Q: The target is corrinoid adenosyltransferase from Bacteroidota: MKIYTKRGDQGQTDLIGGSRVSKNHIRIEAYGSIDELNSWMGLIRSFPDELQINEDIIFIQGVLFNIASFLATDERANAKKSTNKTYSFVDKIKFLENKIDFINNELPALKNFIIQGGNIQSSYTHIARSVCRRAERKIIGLSQEFETDKNLIIFVNRLSDYLFSLARFINYKQNVEEIIIKNEL

The starting minibinder is: MKEIDKELAEKLSQIDESYATVYKQIREENPGASIEEILEEVKLFVNMEEMQFFEAVSEKYIKKAKQ

Co-folded model of the target and the binder:
């Protein structure tokens, strides 16, 4: 199959409008990454709910939906939402921290790096974690150009910690041995 | 930004570029804040896997700022 391209007819026009395209691109990258993450969260909860985590994941998906909405909205709309204070992340962050603490209290202490993998649901959870870390970096980049609620960013940061703990929890409860890398370098 | 801030931001970027970005943002918003105060705020954004590396860098630069 031959990929057809007419360089200069479309691509250079977008580059000439660079400032406007760049700002839209940053926003699209941020909320697009959150939309992708939310799809991975949906996949994680498609497995049998043996750990009784699906309600937690659905709650998290609701928060991610609101995050994507905030990120997709232009500066003036975000400023209005911020001044109205109709949505708060503080209790949502505490929700994640409580779940992390619960999970980690059941897990053996981690002194070494682990290799991602094992149970298939755990493996998808590690993918979601990587997507979550990428989404966080996109949102921080957006926050350099547009006012962004710091607690929104902290929620996304904490979610990646939750996903790490969850991936370990799934393997632990499925009796899948973690593969340890001794970090002696 | 002072020279020590630039050096610290560079060290933080070796852990993760976002930690340096957040550090610079907080410094810009708080020009008079101590390095220790800023690092306590950056810590809120540090993932648990990287926390010990972040704490090692923080300890070094808090001591350096007192010299």
């Amino acid at each position: 199959m031959k990929i057809y391209t007419k360089r200069g007819d479309q691509g250079q026009t977008d580059l000439i409008g660079g400032s406007r395209v760049s700002k839209n691109h940053i926003r699209i990258e941020a909320y697009g990454s959150i939309d992708e993450l939310n799809s991975w969260m949906g996949l994680i909860r498609s497995f049998p709910d043996e750990l009784q985590i699906n309600e937690d994941i659905i709650f998290i998906q609701g928060v991610l939906f609101n995050i994507a909405s905030f990120l997709a909205t232009d500066e003036r709309a975000n400023a209005k939402k911020s001044t109205n204070k109709t949505y708060s992340f503080v209790d949502k962050i505490k929700f994640l921290e409580n779940k992390i603490d619960f999970i980690n209290n059941e897990l053996p202490a981690l002194k070494n790096f682990i290799i991602q993998g094992g149970n298939i649901q755990s493996s998808y959870t590690h993918i979601a974690r990587s997507v979550c870390r990428r989404a966080e970096r996109k949102i921080i980049g957006l926050s350099q150009e547009f006012e962004t609620d710091k607690n929104l960013i902290i929620f996304v940061n904490r979610l990646s910690d939750y996903l790490f703990s969850l991936a370990r929890f799934i393997n632990y409860k499925q009796n899948v041995e973690e593969i340890i890398i001794k970090n002696e370098l | 930004m002072k020279e020590i801030d630039k050096e610290l931001a560079e060290k933080l970027s070796q852990i993760d570029e976002s930690y340096a970005t957040v550090y610079k943002q907080i410094r810009e918003e708080n020009p008079g804040a101590s390095i220790e105060e800023i690092l306590e705020e950056v810590k809120l954004f540090v993932n648990m896997e990287e926390m010990q590396f972040f704490e090692a860098v923080s300890e070094k630069y808090i001591k350096k700022a007192k010299q």

A: Every structure and binding outcome here is a computed prediction, not a measurement.

Q: What does swapping the binder's glutamate 29 to glutamine do to affinity?

A: Glu29, in helix 2, has no assignable contacts because the starting design has no reliable pose. Predicted affinity stays about the same, and the pose remains uncertain. The start stays as the template, the best design so far, on which each swap is made.

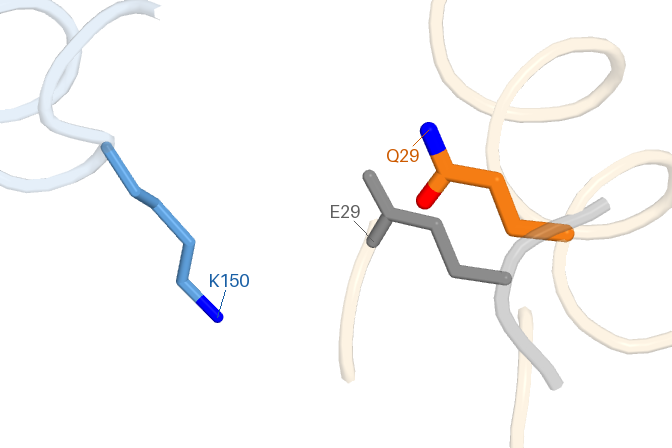
Glutamate 29 to glutamine near target Lys150, with the old side chain gray, the new one orange and target residues blue. Dashes in these pictures mark polar contacts in a single prediction; the text goes by what most predictions agree on, which may be fewer bonds.

Q: Does threonine 21 to isoleucine enhance binding?

A: Thr21, also in helix 2, has no known partner. Predicted binding is essentially unaltered, and the greasier side chain does not settle the pose.

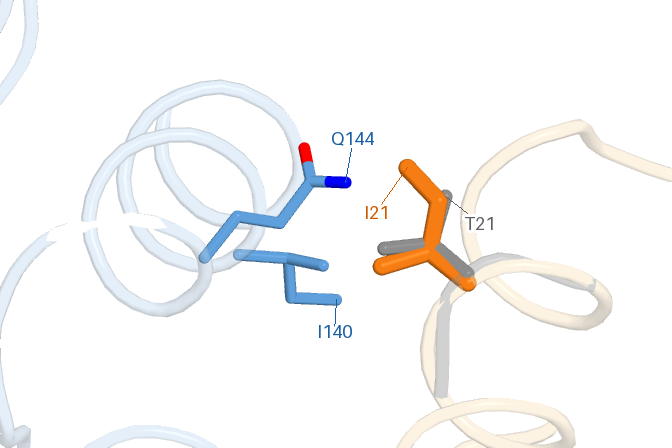
Threonine 21 to isoleucine, with target Ile140 and Gln144.

Q: Does the design with asparagine 47 to arginine lose affinity?

A: Asn47 lies in a loop, its contacts unresolved. Yes, predicted affinity drops. Placement stays uncertain, though a long, positive side chain may suit this loop poorly.

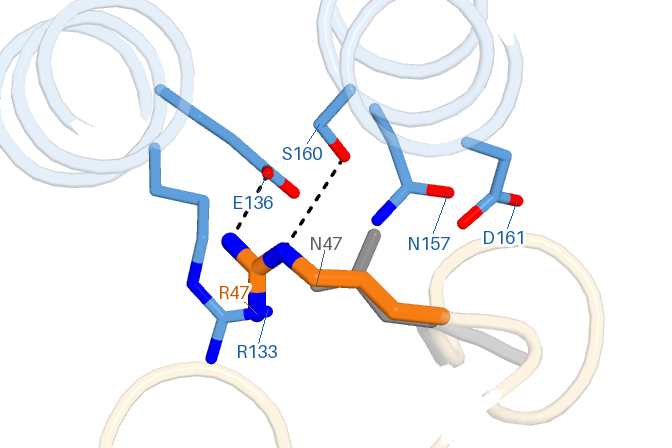
Asparagine 47 to arginine, with target Arg133, Glu136, Asn157, Ser160 and Asp161.

Q: Does phenylalanine 45 to glutamine weaken binding?

A: Phe45 is in helix 3, with no dependable contacts. Yes, modelled binding weakens. No clear pose emerges, so the loss of useful hydrophobic surface is only a guess.

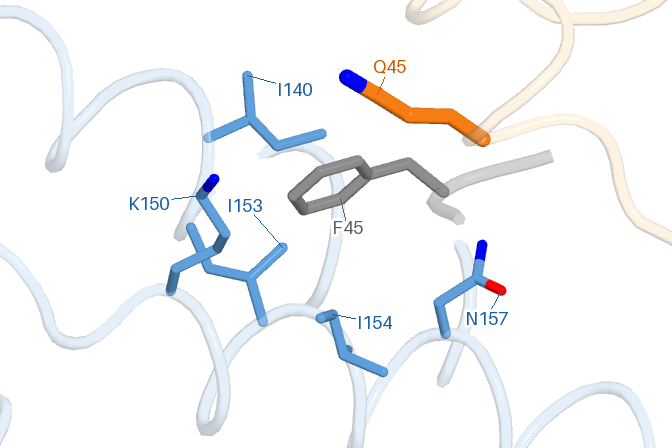
Phenylalanine 45 to glutamine, with target Ile140, Lys150, Ile153, Ile154 and Asn157.

Q: What does methionine 48 to valine do to affinity?

A: Met48 sits in helix 4, its partners unknown. The swap reduces predicted affinity. The pose is still unsettled, but valine's branching near the backbone may strain the helix.

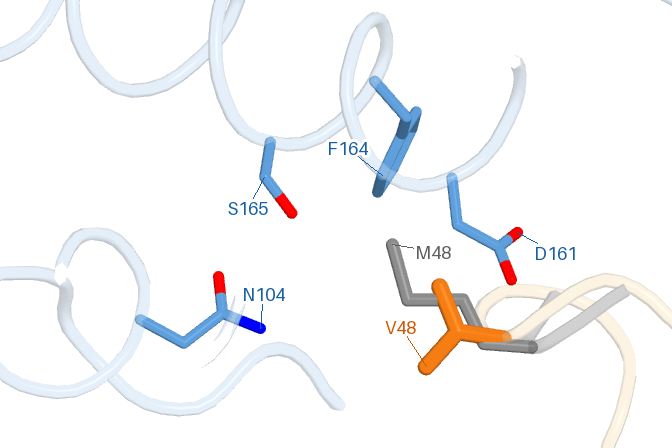
Methionine 48 to valine, with target Asn104, Asp161, Phe164 and Ser165.

Q: Does glutamate 49 to lysine enhance binding?

A: Glu49, in helix 4, cannot be placed against the target either. No, predicted binding is reduced. There are no trustworthy new contacts, though the result suggests that negative charge is preferred here.

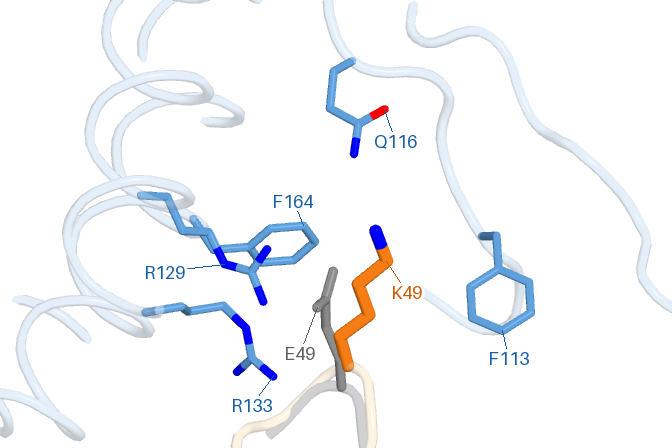
Glutamate 49 to lysine, with target Phe113, Gln116, Arg129, Arg133 and Phe164.

Q: Does valine 22 to leucine cost affinity?

A: Val22 is in helix 2, without established contacts. Yes, computed affinity falls. The pose remains doubtful, and perhaps the larger side chain fits less well.

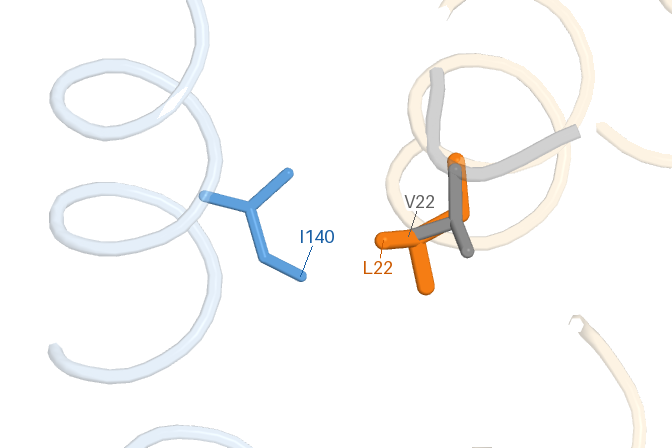
Valine 22 to leucine, with target Ile140.

Q: Does methionine 48 to aspartate weaken binding?

A: Met48 still has no defined partner in the template. No, predicted binding looks unaffected. Asp48 does take a definite position, resting against target Asp161 and making a backbone hydrogen bond to it. Repulsion between the two negative charges may cancel that benefit, and the swap is not kept.

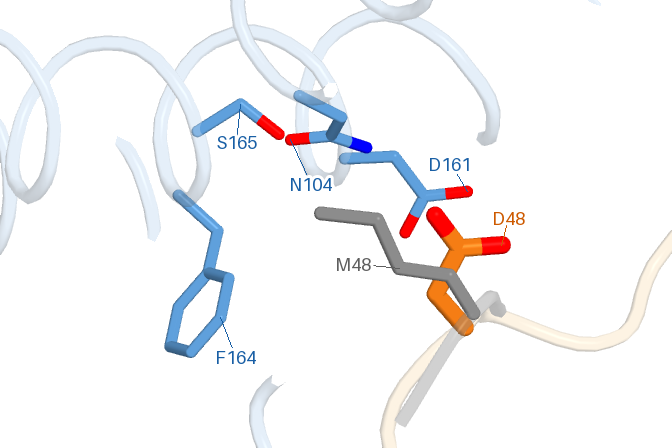
Methionine 48 to aspartate, with target Asn104, Asp161, Phe164 and Ser165.

Q: How does asparagine 47 to leucine affect affinity?

A: The contacts of Asn47 remain unresolved. The swap lowers predicted affinity and yields no reliable pose. Since arginine also does worse, this loop may need a small polar residue.

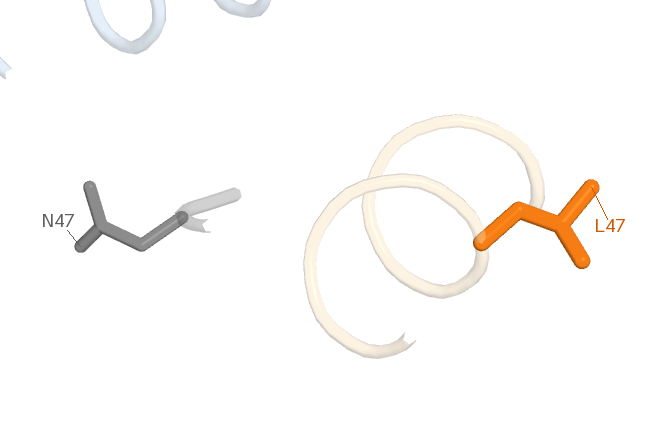
Asparagine 47 to leucine, with the old binder laid onto the new pose and no target residue near enough to draw.

Q: Does glutamate 50 to glutamine improve binding?

A: Glu50, in helix 4, has no identifiable partner. No, modelled binding is about the same. Removing the charge leaves placement uncertain.

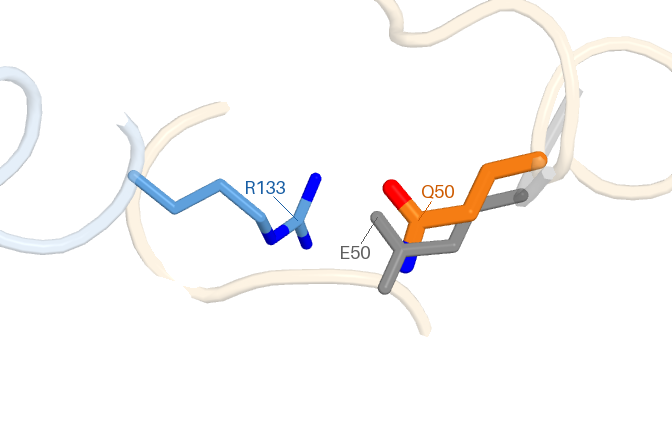
Glutamate 50 to glutamine, with target Arg133.

Q: Does the design with glutamine 25 to leucine lose affinity?

A: Gln25 is in helix 2, its contacts undetermined. No, the design gains predicted affinity and becomes the template. Leu25 lies against target Gln144, and its nonpolar surface probably helps seat helix 2.

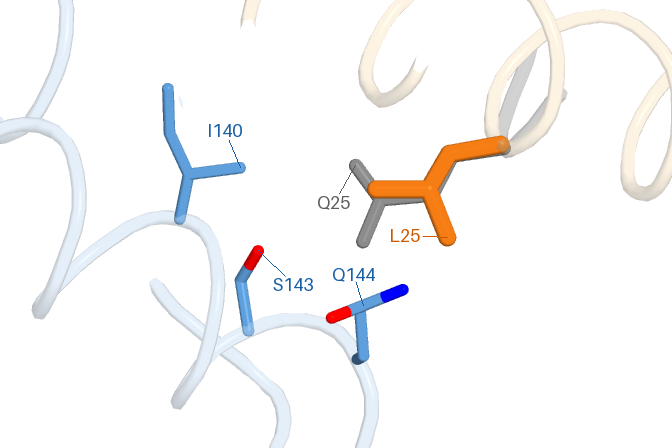
Glutamine 25 to leucine, with target Ile140, Ser143 and Gln144.

Q: Does glutamate 49 to leucine weaken binding?

A: In this template, Glu49 forms a salt bridge with target Arg129 and touches target Phe113 and Phe164. Yes, predicted binding is far weaker. The pose becomes unreliable, suggesting that hydrophobic bulk cannot replace the charge pair.

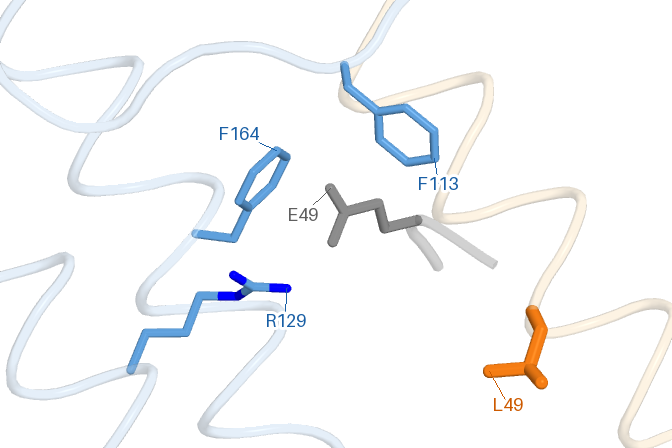
Glutamate 49 to leucine, laid onto the earlier design's pose, with target Phe113, Arg129 and Phe164.

Q: What does tyrosine 23 to phenylalanine do to affinity?

A: Tyr23, in helix 2, makes no lasting contact with the target. The swap leaves expected affinity about where it is. Phe23 makes none either, so the hydroxyl seems unimportant.

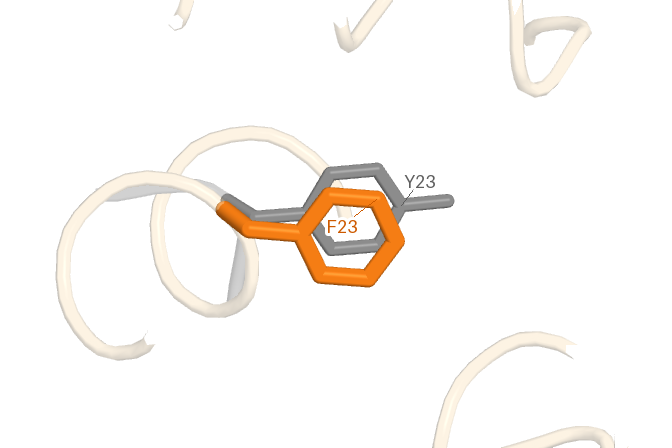
Tyrosine 23 to phenylalanine, with no target residue close enough to show.

Q: Does tyrosine 19 to lysine enhance binding?

A: Tyr19, in helix 2, also lacks a consistent target contact. Yes, predicted binding is greatly enhanced, making this the template. Lys19 has no steady partner itself, but binder Ser18 now meets target Ile140, and binder Asn47 meets target Asp161. Meanwhile, binder Asp16 loses its salt bridge to target Arg133, and binder Phe53 leaves target Phe113. The binder may be settling differently, though these contacts do not readily explain so large a gain.

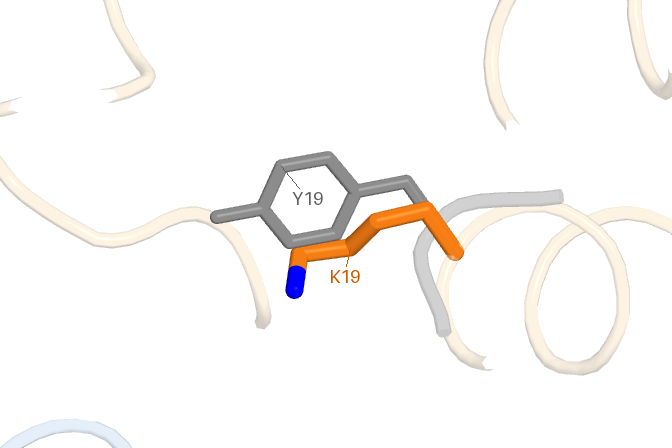
Tyrosine 19 to lysine, with no target residue near enough to draw.

Q: Does valine 46 to isoleucine cost affinity?

A: Val46, in the loop, only grazes target Asn157. No, predicted affinity rises, and the swap joins the template. Ile46 still just brushes that residue, but binder Lys19 gains a salt bridge with target Glu136, so the extra bulk may help indirectly.

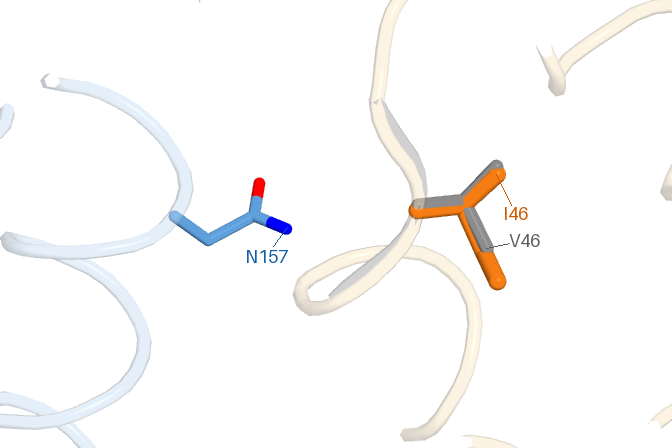
Valine 46 to isoleucine, with target Asn157.

Q: Does leucine 44 to methionine weaken binding?

A: Leu44, in helix 3, rests on target Ile154 and makes a backbone hydrogen bond to target Arg158. No, computed binding looks unaffected. Met44 keeps both contacts, so either hydrophobic side chain seems adequate, and the template retains leucine.

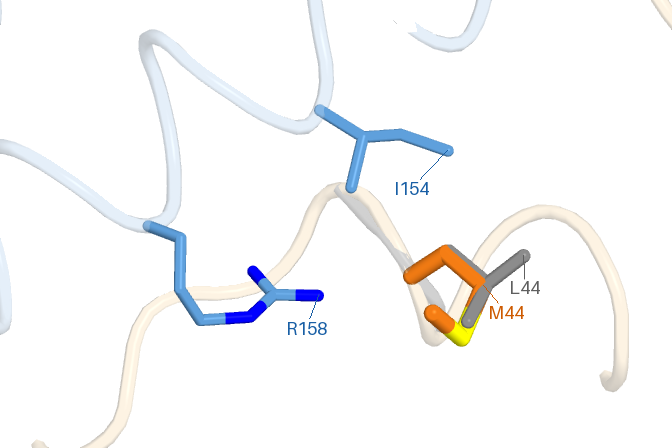
Leucine 44 to methionine, with target Ile154 and Arg158.

Q: What does glutamate 49 to leucine do to affinity in the current template?

A: Here Glu49 has just its salt bridge with target Arg129. The swap sharply reduces predicted affinity. The binder again cannot be placed reliably, which points to that charge pair as an anchor.

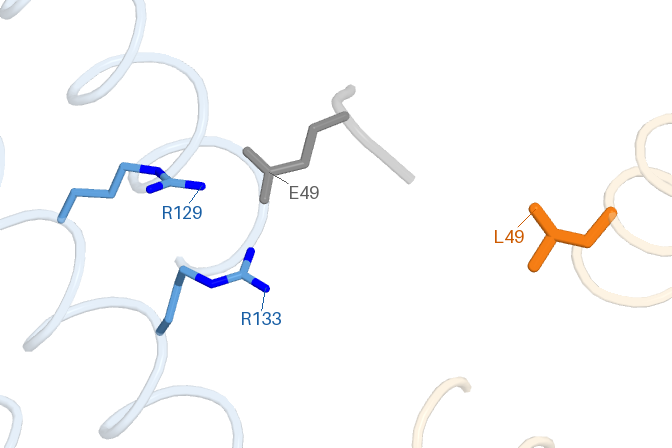
Glutamate 49 to leucine, laid onto the earlier design's pose, with target Arg129 and Arg133.

Q: Which design is best overall?

A: The best combines glutamine 25 to leucine, tyrosine 19 to lysine and valine 46 to isoleucine. It is predicted to bind far better than the start, with a confidently modelled interface.

Its sequence is: MKEIDKELAEKLSQIDESKATVYKLIREENPGASIEEILEEVKLFINMEEMQFFEAVSEKYIKKAKQ

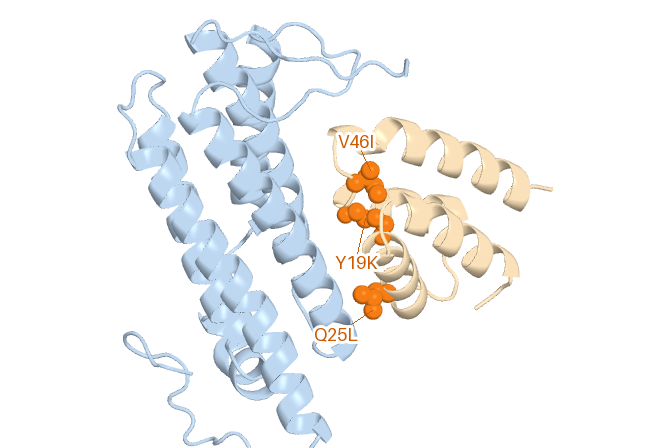
The final complex, with the target pale blue, the binder pale orange and side chains that differ from the start as orange spheres.

Q: What does this target want from a binder?

A: The predictions favor hydrophobic packing alongside matched charges. In binder helix 2, Ser18, Thr21 and Val22 gather around target Ile140, while nonpolar Leu25 covers target Ser143 and Gln144. In helix 3, hydrophobic Leu44 and Phe45 share target Ile154, and the ring also reaches target Lys150 and Ile153.

In the loop, they favor isoleucine at 46 and small, polar Asn47, which hydrogen bonds to target Arg133, Ser160, Asp161 and the backbone of Asn157. Next to it, binder Met48 lies against target Ile100 and Asp161.

Binder Lys19, Glu49 and Glu50 pair with target Glu136, Arg129 and Arg133, respectively. The acid at 49 appears especially important, whereas glutamine is tolerated at 50, at least in the starting design.

The predictions argue against removing or reversing the charge at binder position 49. Judging from the uncertainly placed starting design, they also disfavor leucine at 22, glutamine at 45, arginine or leucine at 47, and valine at 48.